# Shaping a nanobody against an RNase H-like domain-containing protein

A histidine, flanked in sequence by an arginine and two tyrosines, lies on a helical stretch of the target, a reverse transcriptase RNase H-like domain-containing protein from Mikania micrantha. The structures and effects described here come from computational prediction, and real binding may differ.

Target sequence: MREVQFLGHIVNEKGIHVDPAKVEAIKNWEAPKTPTEVRQFLGLAGYYRRFIEGFSKIAQTLTALTHKGTKYNWTDKQEAAFQLLKQKLCSAPILSLPEGTEDFVVYCDASAQGLGCVLMQRDKVIAYSSRQLRPHEKNYTTHDLELGAVVFALKIWRHYLYGTKCTIYTDHKSLQHIFDQKELNMRQRRWVELLND

Starting nanobody: QVQLVETGGGLVQPGGSLKLSCAASGSIFGIENMGWYRQAPGKQRELVATMLIFGTMKSEDSVKGRFTISRDNAKNTVYLQMNSLKPEDTAVYYCNALSLGDEPSEYWGQGTQVTVSS

Predicted starting complex, target first:
């Protein structure tokens, strides 16, 4: 059994795991009592967001407590989000290491709740990512939000996708394409221009 | 925030070698992938080599076999070993890092000049 500890992860023949010591720290974390303590918890939990589908959506009620001028109010909603994040991290799946340049797939989804994406290869998850909508994005149509999710995914995973062919799936068929890297760069530039209008 | 500082550039004769360093400091928690880009005068910035968080590396075809990327986790530093340098490799070399936190962020160094000429 060979495994490597790397930046809070365990990497072995089965894939990438959250470091058990970090899982234990998260498991024993007491409910935050201040915005600073919330930021500390979200900092550690957010470091492992690649393991959690829809992290930003779950974290939203906690993130709101850290906003300037917000009264700190810890209700059942905050407790539920806190406990759900702990549960997801403590039972985090094993992620696959990318192999070669073929068979990459990006799934993108968008809603009023945020942008979410999954990077996969050969039906195995490489990483999840997500983010909350920016204020101006809340006025976007569903179609533009879905385009935004694709742009987001291509930006954050460009080092994974460099030199590969990938397939992009969204809820709208008109955005589903198979790309090589040159076409991805041109498409991404064009899509960013459309969103800025 | 994250600060990236490149060192190791300079003037070298064709066929020579240089080793570039990029040290990351500041709020480096969440930095996953690091890479080297270069920009020759009048050209667009292009990716040269990338190091994924879990040790996978990729490089552009024109430098394959000549440039090697590596990482020292204890120093939070990524290196680019450049061998068999050609005049075409003359450029400013930039370090790049991606953070995948709640607000994904991209960080760039100031760049270091590499000049390959007789």
């Amino acid at each position: 059994m060979r495994e490597v500890q790397f930046l809070g992860h365990i990497v072995n023949e089965k894939g990438i795991h959250v470091d058990p010591a970090k899982v234990e720290a998260i498991k024993n974390w007491e409910a935050p009592k201040t915005p600073t303590e919330v930021r500390q918890f979200l900092g550690l939990a957010g470091y492992y967001r690649r393991f959690i589908e829809g992290f930003s959506k779950i974290a939203q009620t906690l993130t709101a407590l850290t906003h300037k001028g917000t009264k700190y109010n810890w209700t059942d909603k905050q407790e539920a989000a806190f406990q759900l994040l702990k549960q997801k991290l403590c039972s985090a799946p094993i992620l696959s290491l990318p192999e070669g340049t073929e068979d990459f797939v990006v799934y993108c989804d968008a809603s009023a709740q945020g942008l979410g994406c999954v990077l996969m290869q050969r039906d195995k998850v490489i990483a999840y990512s997500s983010r909350q909508l920016r204020p101006h994005e809340k006025n976007y149509t569903t179609h533009d939000l879905e385009l935004g999710a694709v742009v987001f995914a291509l930006k954050i995973w460009r080092h994974y996708l460099y030199g590969t062919k990938c397939t992009i799936y969204t809820d709208h068929k008109s955005l589903q394409h198979i790309f090589d890297q040159k076409e991805l760069n041109m498409r991404q530039r064009r899509w960013v221009e459309l969103l800025n209008d | 925030q994250v600060q990236l500082v490149e060192t190791g550039g300079g003037l070298v004769q064709p066929g020579g070698s240089l080793k570039l360093s990029c040290a990351a400091s500041g709020s480096i928690f969440g930095i996953e992938n690091m890479g080297w880009y270069r920009q020759a005068p009048g050209k667009q910035r292009e990716l040269v080599a990338t190091m994924l968080i879990f040790g996978t590396m990729k490089s552009e075809d024109s430098v394959k076999g000549r440039f090697t990327i590596s990482r020292d986790n204890a120093k939070n530093t990524v290196y680019l070993q450049m061998n068999s340098l050609k005049p075409e490799d003359t450029a400013v070399y930039y370090c790049n890092a991606l953070s995948l936190g709640d607000e994904p962020s991209e960080y760039w160094g100031q760049g270091t000049q590499v000049t390959v000429s007789s």

Numbering is sequential along each chain and follows no antibody scheme. Each step mutates the parent, the best design so far. Mutated residues belong to the binder, and the residues they contact belong to the target. The starting nanobody has no reliably predicted pose.

## Phe29 to Ile, Pro104 to Gln and Glu106 to Arg

Should these three mutations be made, recognition of the target is predicted to deteriorate. Neither design docks convincingly, so no contacts explain the difference, and the parent is kept.

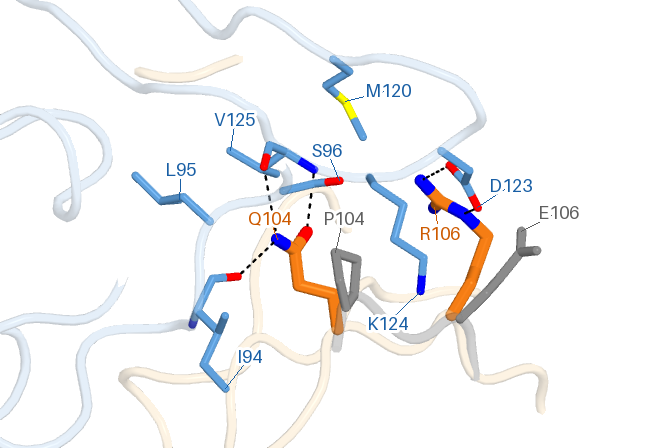
Pro104 to Gln and Glu106 to Arg near target Leu95, Asp123 and Lys124, with the old binder laid onto the new pose (old side chains gray, new ones orange, target residues blue). Throughout, dashed lines are the polar contacts of just the one model drawn; the text goes by what most predictions agree on, which may be fewer bonds.

## Glu32 to Leu, Leu52 to Ala and Ile53 to Pro

Computationally, the binder carrying these mutations binds less favorably than the parent. CDR1 loses a charge and CDR2 loses hydrophobic bulk, but the pose remains too uncertain to interpret. The mutations are dropped.

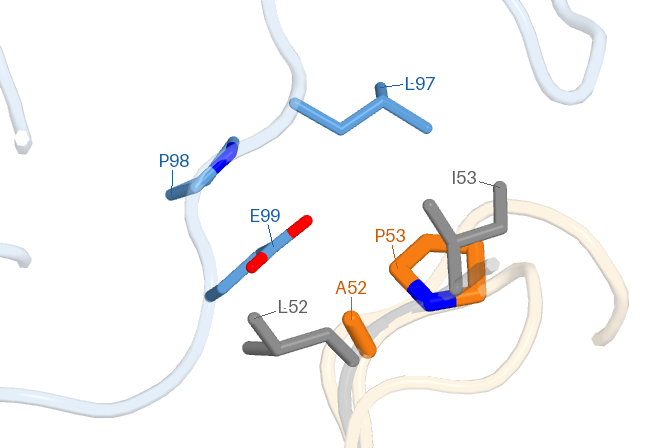
Ile53 to Pro and Leu52 to Ala near target Leu97, Pro98 and Glu99, with the old binder laid onto the new pose.

## Phe54 to Gly and Leu100 to Ser

With this pair adopted, the target is expected to be held far more tightly. A credible pose emerges, in which Gly54 of CDR2 grazes Val11 and Leu97, while Ser100 of CDR3 rests against Arg49. Removing bulk may let the loops settle, although the two contributions cannot be separated. Both mutations are carried forward.

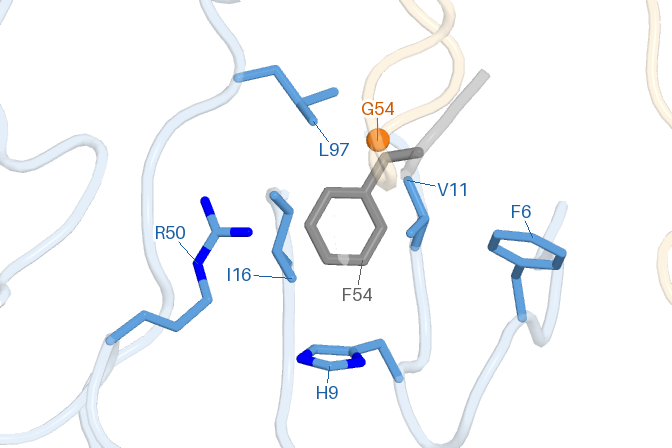
Phe54 to Gly, with target Phe6, Val11, Ile16 and Leu97.

## Gly101 to Trp and Asp102 to Tyr

Against the target, this CDR3 variant is predicted to perform worse than the parent. Gly101 only brushes Arg49, whereas Trp101 packs against Gly43, Gly46 and Tyr47. However, Tyr102 replaces the aspartate's salt bridge to Arg49 with glancing contacts, and binder Asn96 loses its hydrogen bond to Arg158. The added packing apparently fails to repay these polar losses, and the parent stands.

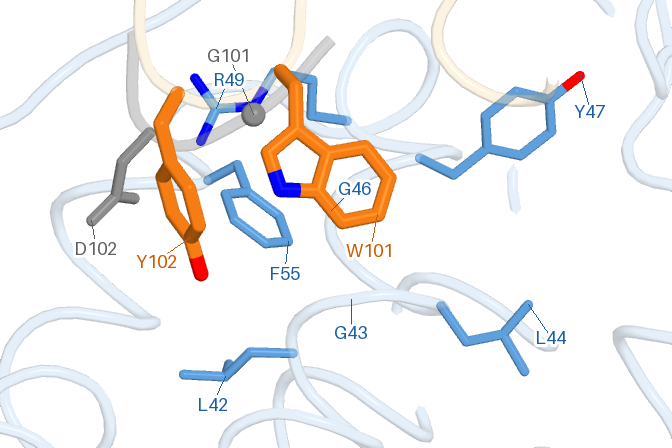
Asp102 to Tyr and Gly101 to Trp, with target Gly43, Gly46, Tyr47 and Arg49.

## Leu52 to Phe and Leu98 to Phe

The predicted result of these two mutations is much poorer binding. In the parent, Leu52 lies against His159 and Tyr160, and Leu98 against Arg158 and His159. The variant has no dependable pose, perhaps because one or both rigid rings crowd the histidine. Both leucines stay.

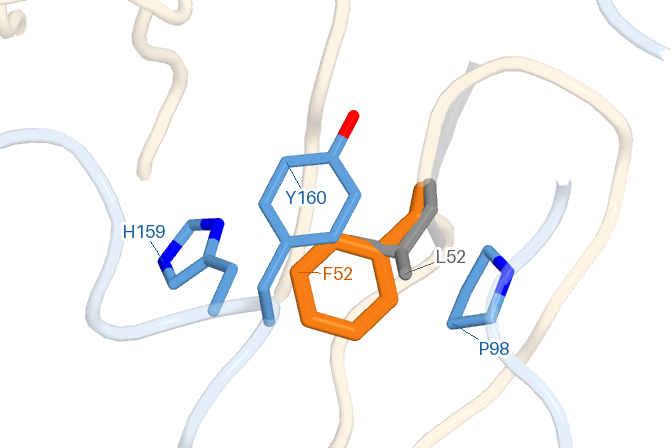
Leu52 to Phe near target Pro98, His159 and Tyr160, with the variant laid onto the earlier design's pose.

## Ile31 to Tyr and Leu52 to Tyr

When these tyrosines are modeled, the complex is destabilized. Position 31 in CDR1 trades packing on Leu7 for a faint contact with Tyr47. Tyr52 keeps Tyr160 and reaches Pro98 but leaves His159. Both aromatic substitutions at 52 thus accompany losses, suggesting that leucine fits better, though neither is tested alone. The parent is retained.

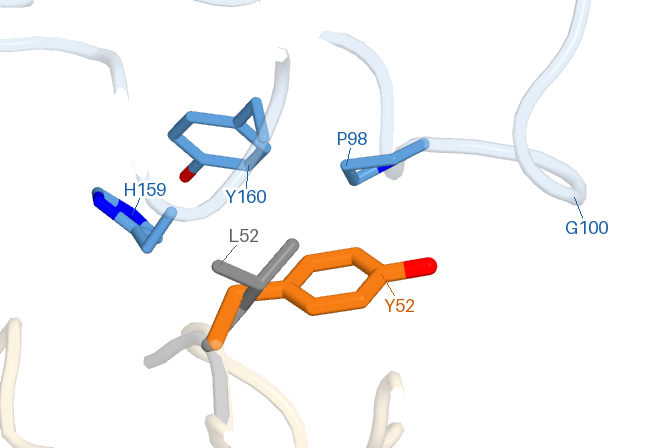
Leu52 to Tyr, with target Pro98, His159 and Tyr160.

## Gly30 to Ser, Leu98 to Ile and Pro104 to Gly

Should these mutations be made, recognition is predicted to improve. Ser30 skims Tyr47 as glycine does. Ile98 keeps Arg158 and His159 and adds Ile156, while Gly104 lightly meets Phe152, Lys155 and Ile156, where proline has no stable contact.

Elsewhere, binder Asn33 gains a hydrogen bond to the Ile156 backbone. Binder Glu103 now packs on Arg131 but loses its salt bridge to Arg134, and binder Asp102 loses its bridge to Arg49. A closer fit around Ile156 may outweigh those losses. All three mutations enter the parent.

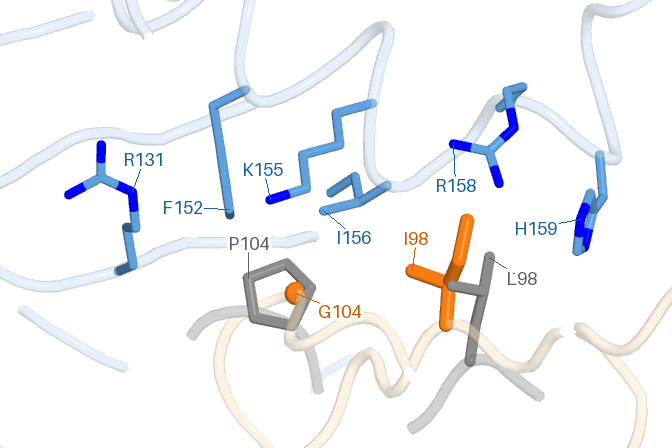
Leu98 to Ile and Pro104 to Gly, with target Phe152, Ile156, Arg158 and His159.

## Ile28 to Val and Thr50 to Lys

In the computation, this variant binds far less favorably than the parent. Ile28 has no persistent target contact, whereas Thr50 of CDR2 sits against His159. The variant lacks a reliable pose, plausibly because a long, charged lysine suits that spot poorly. Neither mutation is kept.

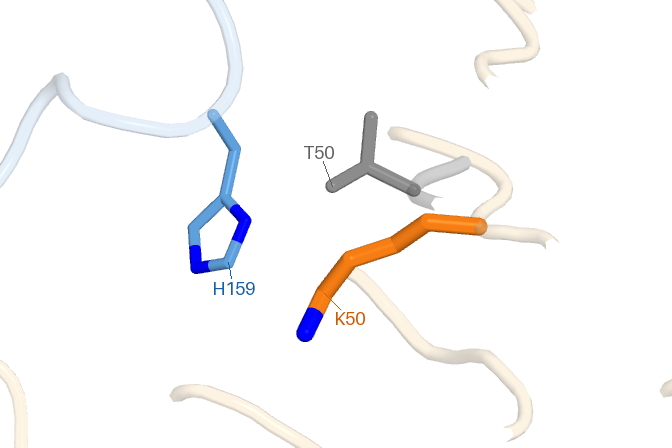
Thr50 to Lys, with target His159.

## Asn33 to Thr and Gly54 to Ala

With these mutations adopted, the target is expected to be held about as tightly as before. Thr33 keeps one hydrogen bond to His159 and packs against it and Tyr160, but gives up the two bonds involving backbone atoms. Ala54 rests on Ile16 and Leu97, where glycine offers only light contact. Binder Phe29, Glu32 and Ile53 also gain packing. Gains and losses seem to balance, and the parent is unchanged.

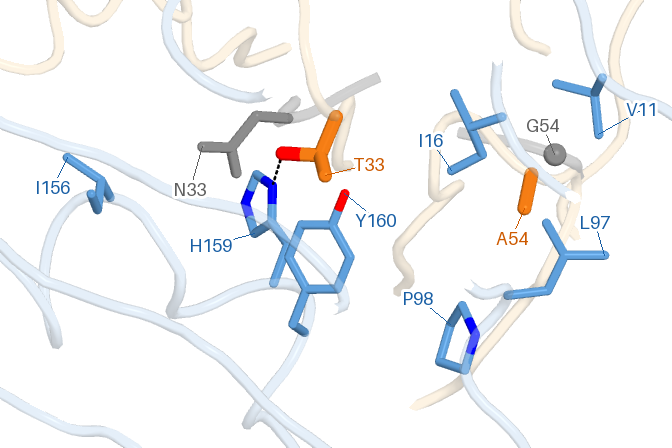
Asn33 to Thr and Gly54 to Ala, with target Ile16, Leu97, His159 and Tyr160.

## Phe29 to Asp, Gly101 to Met and Gly104 to Arg

This variant is predicted to perform far worse than the parent. Asp29 retains little of the phenylalanine's packing on Tyr47, and Arg104 loses the glycine's light contacts. Met101 gains packing on Gly43 and a backbone hydrogen bond to Arg49, and binder Thr50 bonds to His159. However, binder Asn96 and Ile98 release Arg158, and Asn33 loses its bond to Ile156. This loosening probably outweighs the gains, and the variant is discarded.

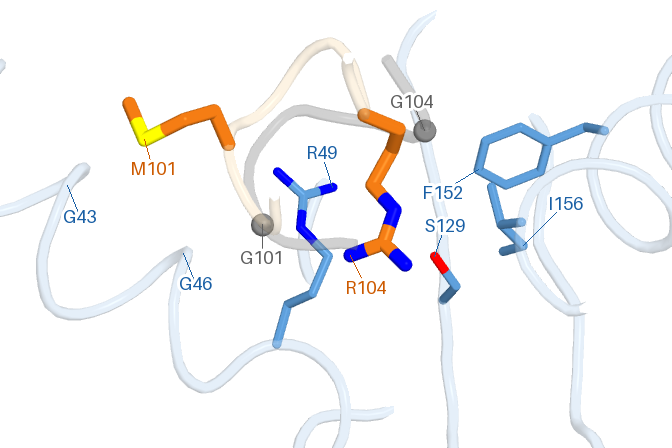
Gly101 to Met and Gly104 to Arg, with target Gly43, Arg49, Phe152 and Ile156.

## Ile28 to Glu, Ile98 to Asp and Ser100 to Thr

For these three mutations, the prediction is much poorer binding. No trustworthy pose remains. Ile28 and Ser100 contribute little direct contact in the parent, but Ile98 packs against Ile156, Arg158 and His159. Replacing that hydrophobic side chain with a carboxylate is a likely, though unisolated, cause. The parent stands.

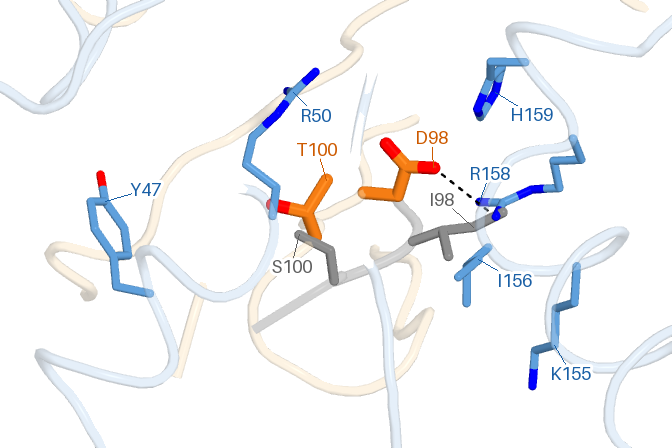
Ile98 to Asp and Ser100 to Thr, with target Tyr47, Ile156, Arg158 and His159.

## Asn33 to Ser and Met34 to Thr

When this CDR1 pair is modeled, the complex is greatly stabilized. Ser33 packs on His159 and keeps one hydrogen bond to it, giving up the asparagine's two backbone-mediated bonds. Thr34, like methionine, only grazes His159. Binder Glu32 gains packing and a hydrogen bond with Tyr160, and the backbone of binder Ser100 bonds to Arg49. The smaller side chains may let neighboring residues seat better, though neither can be credited alone. Both are carried forward.

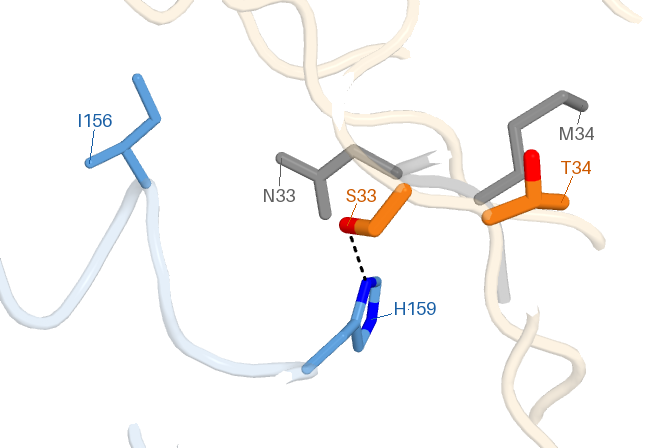
Asn33 to Ser and Met34 to Thr, with target Ile156 and His159.

## Thr50 to Asp and Gly101 to Ile

Should these mutations be made, recognition is expected to deteriorate. Asp50 still lies against His159, but places a charge there. Ile101 packs on Tyr47 and forfeits the glycine's backbone hydrogen bond to Arg49. New contacts from binder Leu52 and Lys58 evidently do not compensate, and the parent is kept.

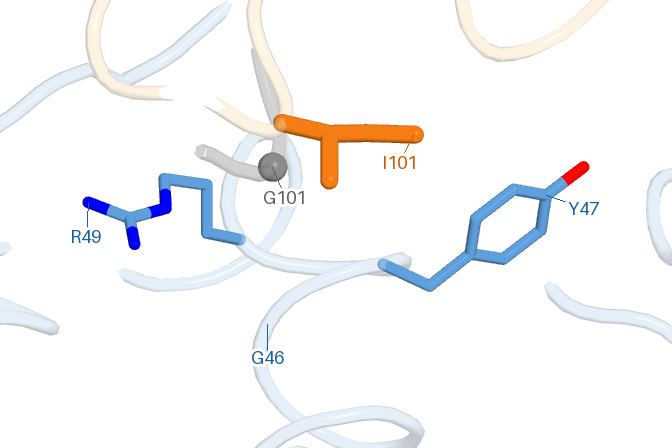
Gly101 to Ile, with target Gly46, Tyr47 and Arg49.

## Gly35 to Asp and Gly54 to Lys

Computationally, this variant binds much less favorably than the parent. Gly35 of CDR1 just reaches His159, and Gly54 skirts Val11, Ile16 and Leu97. With both replaced, the pose becomes unreliable, suggesting that at least one site cannot accommodate added bulk or charge. Both glycines stay.

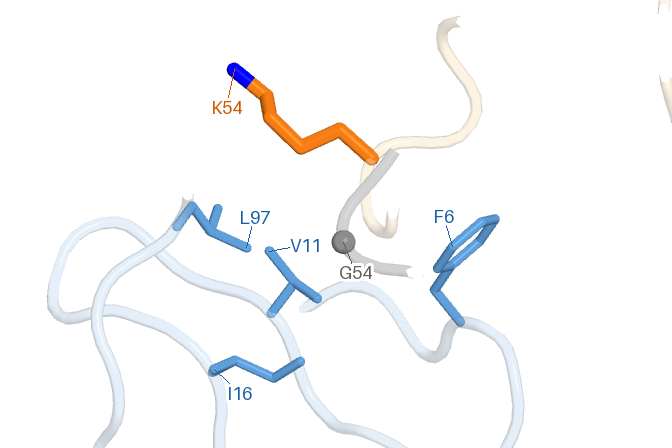
Gly54 to Lys, with target Phe6, Val11, Ile16 and Leu97.

## Phe29 to Leu and Gly54 to Arg

With these mutations adopted, the target is predicted to be held far more weakly. Leu29 packs on Tyr47, which the parent's phenylalanine now only brushes. Arg54 packs on Leu97 but leaves Val11 and Ile16. The contacts alone do not explain so large a loss, although a long cation beside a hydrophobic patch is a plausible liability. The variant is dropped.

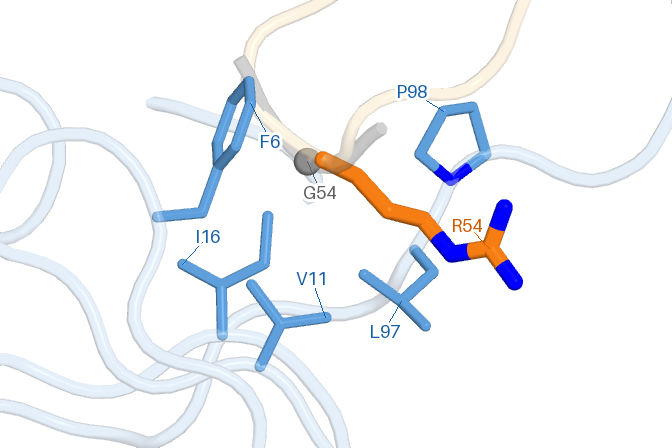
Gly54 to Arg, with target Val11, Ile16, Leu97 and Pro98.

## The final design and what the target favors

The best design overall carries Ser30, Ser33, Thr34, Gly54, Ile98, Ser100 and Gly104. It has a confidently modeled interface and is predicted to bind far better than the starting nanobody.

Final sequence: QVQLVETGGGLVQPGGSLKLSCAASGSIFSIESTGWYRQAPGKQRELVATMLIGGTMKSEDSVKGRFTISRDNAKNTVYLQMNSLKPEDTAVYYCNAISSGDEGSEYWGQGTQVTVSS

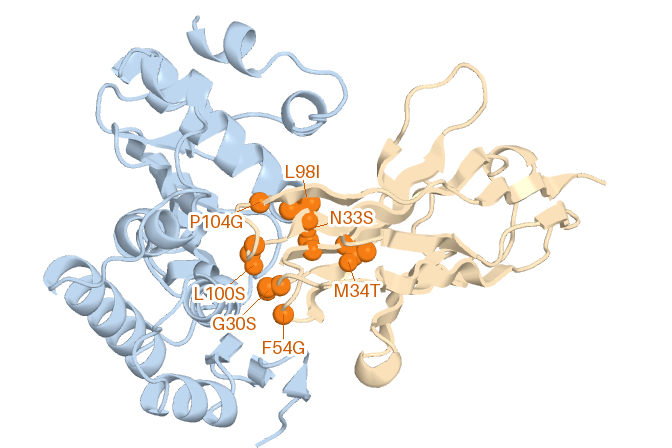
The final complex, with the target pale blue, the binder pale orange and side chains that differ from the start shown as orange spheres.

The predictions favor a binder built around target His159 and its neighbors. Binder Ser33, Asn96 and framework Tyr37 hydrogen-bond to the histidine, while Leu47, Thr50, Leu52 and Ile98 pack around it. Target Arg158 takes hydrogen bonds from Tyr37 and Asn96 and a salt bridge from binder Glu106. A second binder acid, Glu32, pairs with target Arg50 and bonds to Tyr160. At the edges, binder Ile53 covers target Phe6, His9 and Ile16, and the backbone of Ser100 and Gly101 engages target Arg49.

The favored binder side chains are aliphatic at 52 and 98, small and polar at 33, 34 and 100, and minimal at 54, 101 and 104, with alanine apparently tolerated at 54. The predictions disfavor aromatic rings at 52 and 98, charges at 35, 50 and 98, long side chains at 54, and added bulk at 101. Because every mutation is tested alongside others, these preferences remain inferences.